The target is a DNA-binding helix-turn-helix protein from Selenomonas.

Target sequence: MLNIERGEGEVRETKKKTNLLVARVASGKTQRQVAQEAQINERVYQNYEYDENEPRIRTAIRIADALGVKDVRSLWGGNPVRA

Starting nanobody, numbered sequentially along the chain: DVQLVESGGGLVQAGGSLRLSCAASGFTFSSYIMYWGRQAPGKGREWVSGIAPDGSIAAYASSVKGRFTISRDNAKNTLYLQMNNLKPEDTALYYCVKLLTSLYYYTSGDDEYFYWGQGTQVTVSS

Predicted starting complex, target first:
Amino acid sequence: MLNIERGEGEVRETKKKTNLLVARVASGKTQRQVAQEAQINERVYQNYEYDENEPRIRTAIRIADALGVKDVRSLWGGNPVRA
Amino acid sequence: DVQLVESGGGLVQAGGSLRLSCAASGFTFSSYIMYWGRQAPGKGREWVSGIAPDGSIAAYASSVKGRFTISRDNAKNTLYLQMNNLKPEDTALYYCVKLLTSLYYYTSGDDEYFYWGQGTQVTVSS
Repeated sequence: MLNIERGEGEVRETKKKTNLLVARVASGKTQRQVAQEAQINERVYQNYEYDENEPRIRTAIRIADALGVKDVRSLWGGNPVRA
Repeated sequence: DVQLVESGGGLVQAGGSLRLSCAASGFTFSSYIMYWGRQAPGKGREWVSGIAPDGSIAAYASSVKGRFTISRDNAKNTLYLQMNNLKPEDTALYYCVKLLTSLYYYTSGDDEYFYWGQGTQVTVSS
């Protein structure tokens, strides 16, 4: 894995790898972009991504729309992403 | 060496369908988020869709949601894009794109985290 060595020394993960985080990375958007599109504060969005809080349903729908995810259940009702 | 080889492009009439493939090698395919990107003539690169390493979560640009489906076959190291109901504005060079680092090291917003293939041309006529 040629380019992996540069970021691979691992270190992570002090934060849970939530489905929301995975979906955001798959969407190619930053936390700030998703928060802006979902009309919420960036820190509030970060708390959702780190599983420290969860959004009410209308906010969850706006987040799913911002991410371009077809099914909101993949974010909060599905199986965790496996790597 | 990382290699991403796209195929399946071509000329198609509006309303038609195409399926793109990307053969990946040189890395552990199943450990990485993969994407399709595109570049229309005279425009910048545009993200189209991305997919989680295990295929469980997919995200789409609003312009293609409901028409395109990203998928992957980790046993064959292949990424796919099924494109239905194609429109002339979908005309572009389509790229298979790999996130440079594994999902668990990703930091947001940095283009240097991506490797792009050579692309396959899709042309949609009226």

All structures and binding effects described here are computed predictions rather than measurements.

## Round 1: A52G/A58G

Two alanines in the binder's CDR2 lose their methyl groups. Ala52 grazes target Val22, and Ala58 grazes target Gly68 and Val69. The result is a predicted gain, and the variant becomes the current lead. Both glycines keep these light contacts and Gly52 adds target Ala26, while binder Tyr105 leaves target Val11. Glycine may let the loop settle closer, but neither substitution is tested alone.

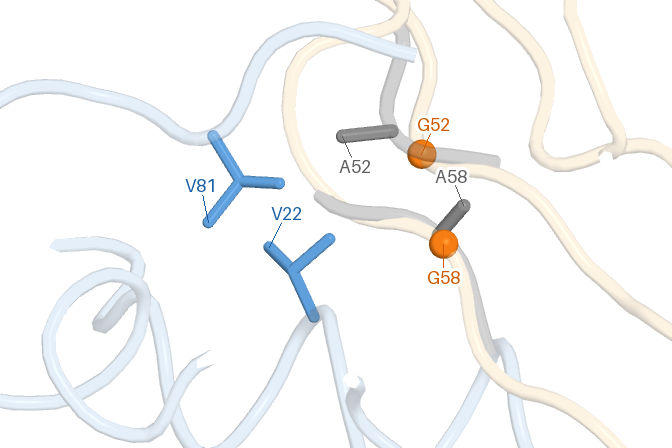
A58G and A52G near target Val22 and Val81, with old side chains in gray, new ones in orange and target residues in blue. Each close-up shows one of several predicted models, with close polar atoms joined by dashes; the discussion ignores those that don't recur across predictions.

## Round 2: G52A/S56G/Y106P/G109S

In CDR2, Gly52 brushes target Val22 and Ala26, and Ser56 has no steady partner. In CDR3, Tyr106 skims target Thr14, and Gly109 skims target Arg24 and Thr30. This combination ranks worse. The binder shifts, all four new residues make only marginal contacts, and binder Ile57 loses target Val22. That lost hydrophobic contact may contribute.

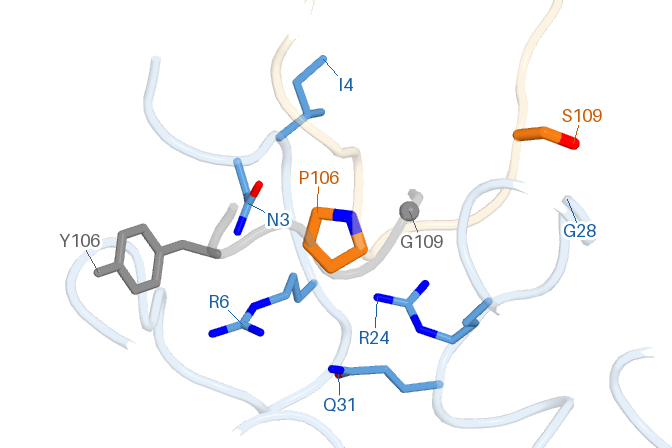
Y106P and G109S near target Arg24, Gly28 and Gln31, with the old binder superimposed on the new pose.

## Round 3: I57T

Ile57 in CDR2 rests against Asn19, Val22 and Ala23 of a target helix. With threonine here, predicted affinity decreases sharply. Thr57 retains only Ala23, the pose shifts, and binder Lys65 loses its packing against target Lys70. A smaller, more polar side chain probably covers this largely nonpolar patch less well.

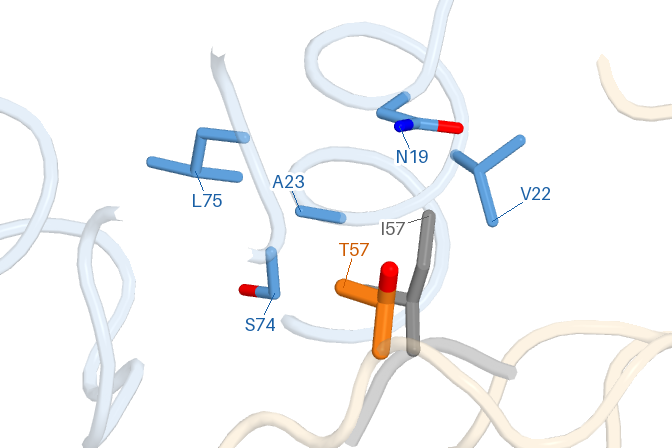
I57T among target Asn19, Val22, Ala23, Ser74 and Leu75.

## Round 4: G58A/Y106S

Binder Gly58 lightly contacts target Gly68 and Val69, as Tyr106 does target Thr14. Replacing both produces a large predicted loss, and the variant cannot be placed reliably on the target. Because the starting design accommodates Ala58, removal of the aromatic ring is the likelier cause, although its faint contact does not explain so large an effect.

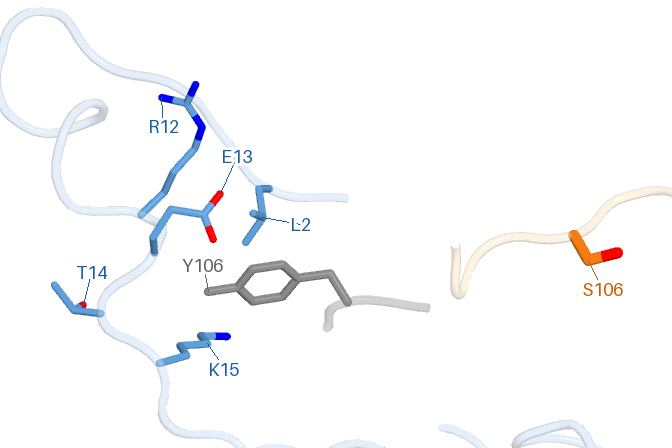
Y106S near target Arg12, Thr14 and Lys15, with the variant overlaid on the earlier pose.

## Round 5: G50L/L99F

Gly50 in CDR2 just reaches target Ala26, and Leu99 in CDR3 just reaches target Val25. Enlarging both is predicted to be strongly deleterious. No dependable binding arrangement emerges. Added bulk plausibly holds the binder away from the target helix, though either substitution could be responsible.

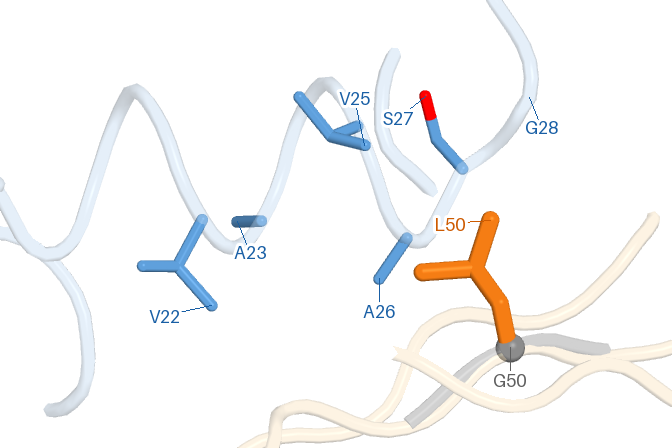
G50L beside target Val25, Ala26 and Ser27, with the variant overlaid on the earlier pose.

## Round 6: G52A/T107V

Binder Gly52 lies at the edge of target Val22 and Ala26, while the backbone of Thr107 in CDR3 hydrogen-bonds to target Arg24. The variant is a poorer predicted binder. In its shifted pose, Ala52 keeps the light contacts, Val107 has no steady partner, and binder Ile57 loses target Val22. The same loss in round 2 suggests that the methyl at 52 disturbs CDR2.

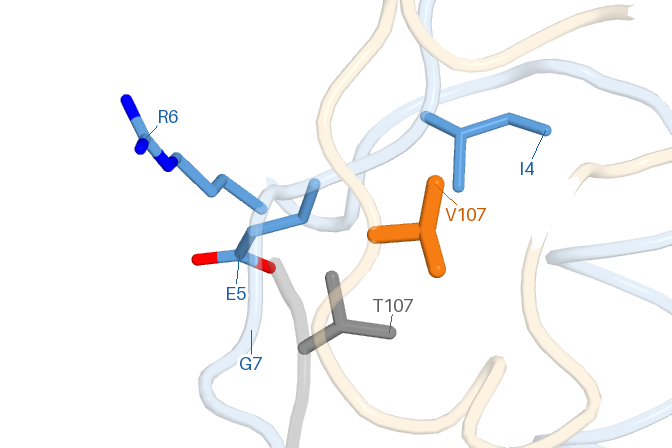
T107V with target Ile4, Glu5, Arg6 and Gly7, the old binder superimposed on the new pose.

## Round 7: Y105L

In the current lead, Tyr105 of CDR3 lies against target Lys17. Leucine in its place ranks worse. The binder shifts, leaving Leu105 in glancing contact with target Val11 and Arg12. A flat aromatic ring may suit the long lysine side chain better than a branched aliphatic group does.

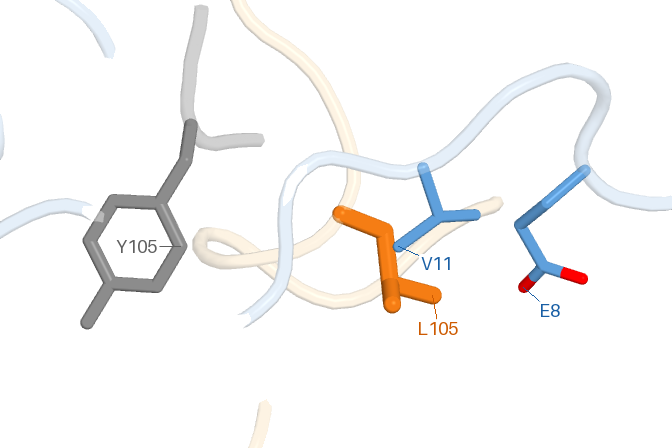
Y105L near target Glu8 and Val11, with the old binder superimposed on the new pose.

## Round 8: T107V

Binder Thr107, whose backbone bonds to target Arg24, now exchanges its hydroxyl for a methyl with no accompanying substitution. Predicted affinity increases, making this the current lead. Val107 preserves the hydrogen bond and adds packing against target Val25, a hydrophobic contact that probably accounts for the gain. The round 6 variant differs only by G52A, which identifies alanine as the liability there.

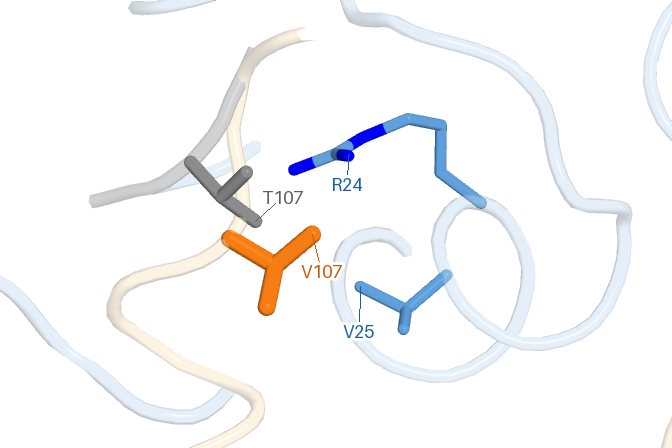
T107V beside target Arg24 and Val25.

## Round 9: G58D/L99E/L103F/G109D

Binder Gly58 grazes target Gly68 and Val69, Leu99 grazes target Val25, and Gly109 grazes target Thr30; Leu103 has no persistent contact. Together the substitutions rank far worse and yield no trustworthy pose. Three new carboxylates near uncharged target residues may be costly to strip of water, but the individual effects cannot be separated.

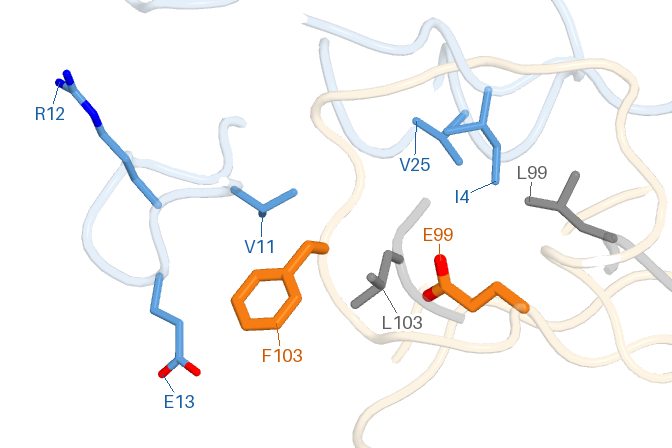
L103F and L99E with target Ile4, Val11, Arg12, Glu13 and Val25.

## Round 10: I57L

Binder Ile57, seated against target Asn19, Val22 and Ala23, is replaced by its isomer. A large predicted loss follows. Leu57 keeps those partners and adds target Ser74, while binder Tyr105 loses its packing against target Leu21. These contacts do not readily explain the size of the loss; isoleucine's particular branching may matter beyond its hydrophobicity.

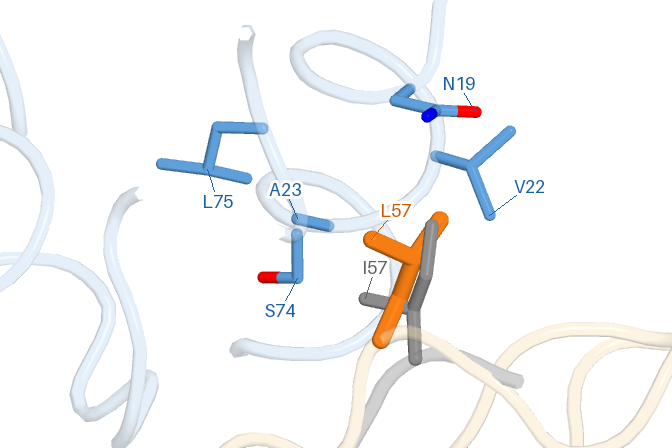
I57L among target Asn19, Val22, Ala23 and Ser74.

## Round 11: G50N/I57V

Binder Gly50, in slight contact with target Ala26, gains an amide side chain, and Ile57 is shortened where it meets target Asn19, Val22 and Ala23. The variant is a much poorer predicted binder, with no well-defined placement. Crowding at 50 would fit round 5, and incomplete filling at 57 would fit round 3.

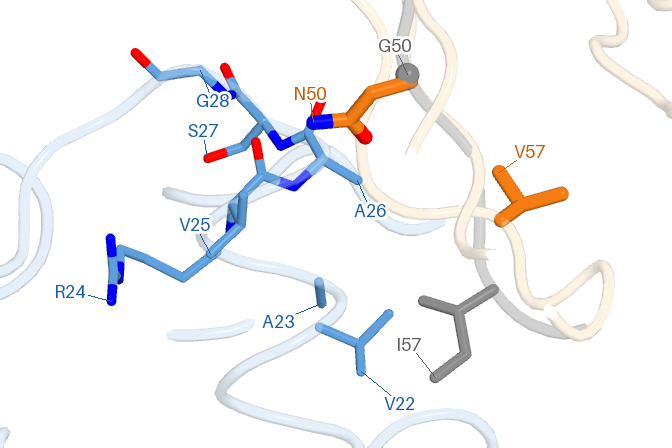
I57V and G50N along target Val22 to Gly28, with the variant overlaid on the earlier pose.

## Round 12: Y35F/I57H

Tyr35 in CDR1 lies against target Val25 and Ala26 and hydrogen-bonds to the Val25 backbone. Binder Ile57 covers target Asn19, Val22 and Ala23. Changing both decreases predicted affinity greatly. The binder adopts a different pose, in which Phe35, lacking the hydroxyl, keeps only its packing with Val25. His57 contacts and hydrogen-bonds to Asn19 but leaves Val22 and Ala23. The new bond apparently cannot compensate for the combined losses.

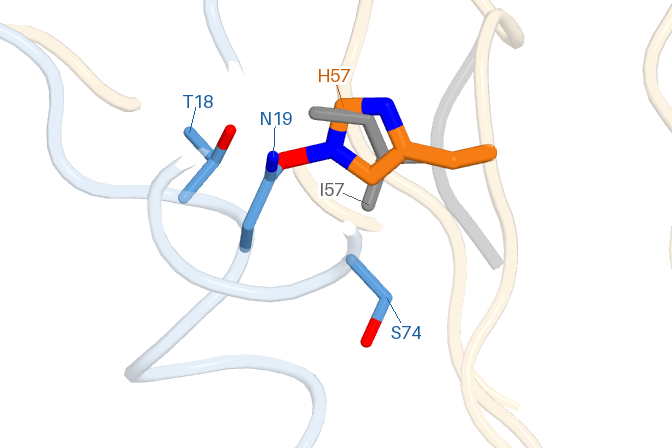
I57H near target Thr18, Asn19 and Ser74, with the old binder superimposed on the new pose.

## Round 13: I57N/T101V/L103R/Y113D

Of these binder residues, only Ile57 engages the target steadily, at Asn19, Val22 and Ala23; the other three lie in CDR3. The set is predicted to be highly deleterious, and its binding geometry is uncertain. Polar asparagine at 57 is a reasonable suspect, although the new CDR3 charges may also contribute.

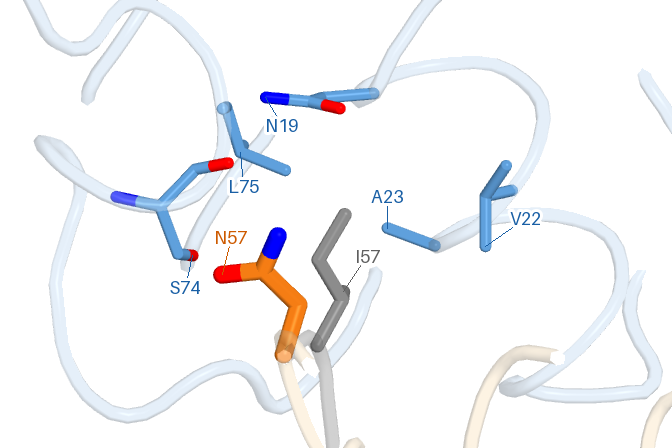
I57N near target Asn19, Val22 and Ala23, with the variant overlaid on the earlier pose.

## Round 14: P53E/G58A/V107T/E112D

In CDR2, Pro53 brushes target Val22, and Gly58 brushes target Gly68 and Val69. In CDR3, Val107 engages target Arg24 and Val25, and Glu112 skims target Arg6. The combination is predicted to be beneficial and is carried forward as the current lead.

Glu53 forms a salt bridge with target Lys17. Ala58 keeps the light contacts, Thr107 keeps the Arg24 bond but gives up Val25, and Asp112 has no steady partner. As the pose shifts, binder Tyr104 trades target Val22 for Lys17 and Val25, and binder Tyr106 gains target Lys15. Binder Thr69 loses a hydrogen bond to target Lys70, and binder Tyr105 leaves target Leu21. The salt bridge and rearranged tyrosines plausibly explain the gain, but no substitution is isolated.

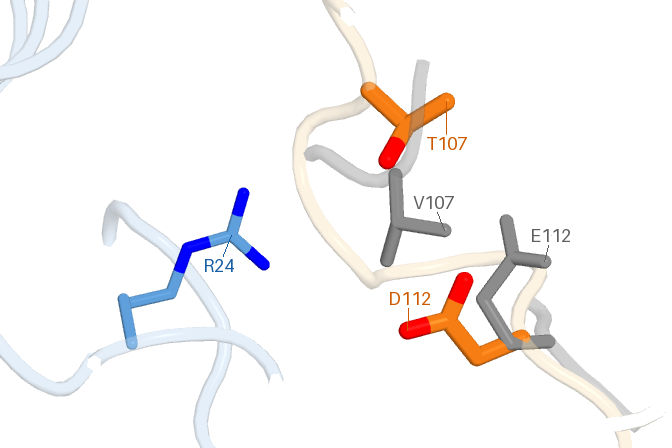
V107T and E112D with target Arg24, the old binder superimposed on the new pose.

## Round 15: A58W

Binder Ala58 makes slight contact with the target loop at Gly68 and Val69. Tryptophan here ranks far worse, and no convincing complex is obtained. The indole is probably too large for a site that has accommodated glycine and alanine.

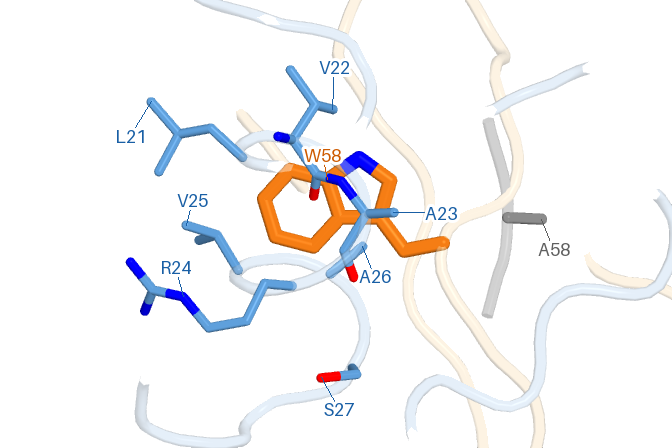
A58W with target Leu21 to Ser27, the variant overlaid on the earlier pose.

## Round 16: G52A/E53P/G109P/Y113N

Binder Gly52 grazes target Val22 and Ala26, Glu53 pairs with target Lys17, and Gly109 grazes target Arg24 and Thr30; Tyr113 has no lasting contact. The predicted loss is large. The pose shifts, with Ala52 and Pro53 only skimming target Val22, and Pro109 target Gly28 and Thr30. The salt bridge disappears, binder Tyr105 and Tyr106 lose target Lys17 and Lys15 respectively, and binder Thr107 loses its bond to Arg24. Both loops appear to be unseated together.

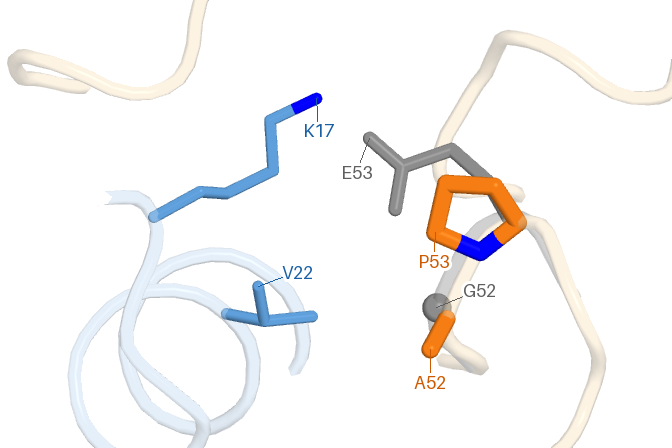
E53P and G52A near target Lys17 and Val22.

## Round 17: G52A/S102P/L103E/T107V

Binder Gly52 borders target Val22 and Ala26, and Thr107 bonds to target Arg24, whereas Ser102 and Leu103 lack steady partners. Predicted affinity decreases markedly. In the shifted pose, Ala52 brushes only Val22, Pro102 and Glu103 remain unengaged, and Val107 leaves Arg24 for target Gly28. Binder Ser108 loses its hydrogen bonds to target Arg24 and Gln31, and binder Tyr106 loses target Lys15. Since valine is favorable in round 8, Ala52 or a reshaped CDR3 seems the likelier cause.

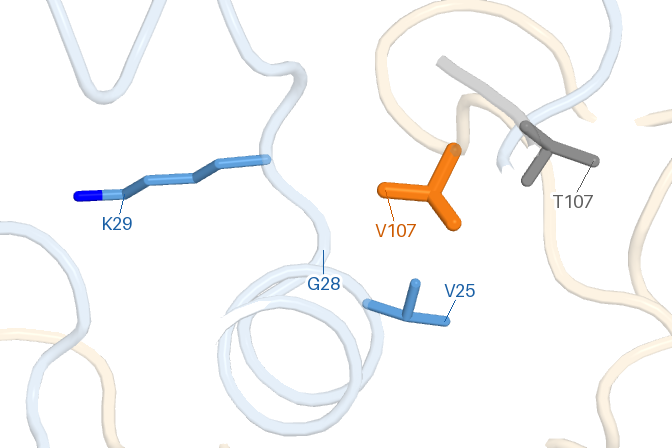
T107V near target Val25, Gly28 and Lys29, with the old binder superimposed on the new pose.

## Round 18: A58V/A59G

Binder Ala58 lightly meets target Gly68 and Val69, while its neighbor Ala59 nestles against target Ala26 and Ser27. This variant is a far poorer predicted binder. Val58 keeps the light contacts, but Gly59 only skims target Leu67, Gly68 and Val69. Binder Gly50 and Lys65 lose hydrogen bonds to the backbones of target Ala26 and Val69 respectively, although binder Ser108 gains packing with target Gln31. Extra bulk at 58, the missing methyl at 59, or both may spoil the close fit.

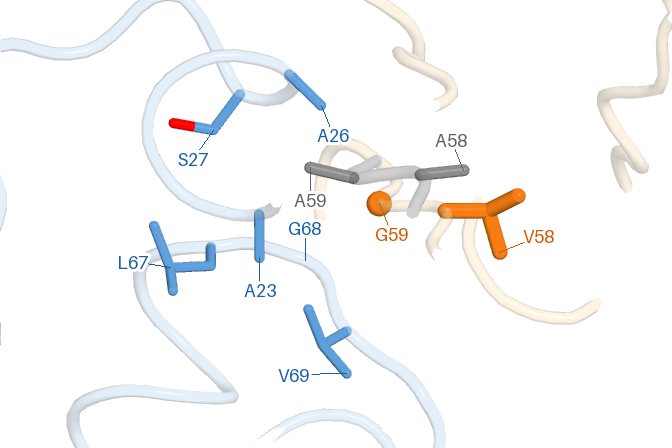
A59G and A58V among target Ala26, Ser27, Leu67, Gly68 and Val69.

## What the predictions favor

The best design is the lead from round 14, which ranks far better than the starting nanobody and differs from it by A52G/P53E/E112D.

Final sequence: DVQLVESGGGLVQAGGSLRLSCAASGFTFSSYIMYWGRQAPGKGREWVSGIGEDGSIAAYASSVKGRFTISRDNAKNTLYLQMNNLKPEDTALYYCVKLLTSLYYYTSGDDDYFYWGQGTQVTVSS

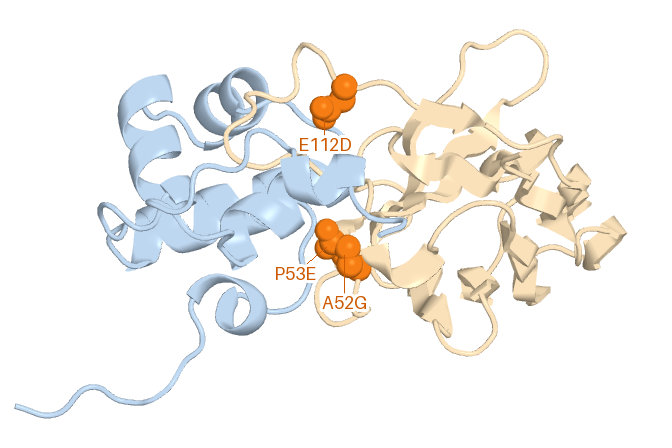
The whole final complex, with the target pale blue, the binder pale orange and side chains that differ from the start as orange spheres.

The predictions favor a close, largely nonpolar fit to the target helix from Asn19 to Ser27. Binder Ile33 and Tyr35 cover target Val25 and Ala26, with the tyrosine also supplying a hydrogen bond. Binder Ile57 covers target Asn19, Val22 and Ala23, and every variant that replaces it, even with leucine, ranks far worse. Small binder residues are preferred nearby: glycine at 50 and 52, glycine or alanine at 58, and alanine at 59, although the evidence for 50 and 59 comes only from combined substitutions.

Around this core, framework Tyr60 and Lys65 hold the target loop from Gly68 to Lys70. The favored design offers acidic Glu53 to target Lys17, lays Tyr104 and Tyr105 against that lysine, and sets Tyr106 against target Lys15 and Tyr50. The binder backbone at 107 and 108 bonds to target Arg24, and at 108 also to target Gln31, with either threonine or valine workable at 107 depending on context.

The predictions argue against adding bulk at the small CDR2 positions, altering Ile57 or removing the aromatic ring at 105. Less certainly, they also disfavor new prolines or charges in CDR3, which appear only in combinations that rank worse.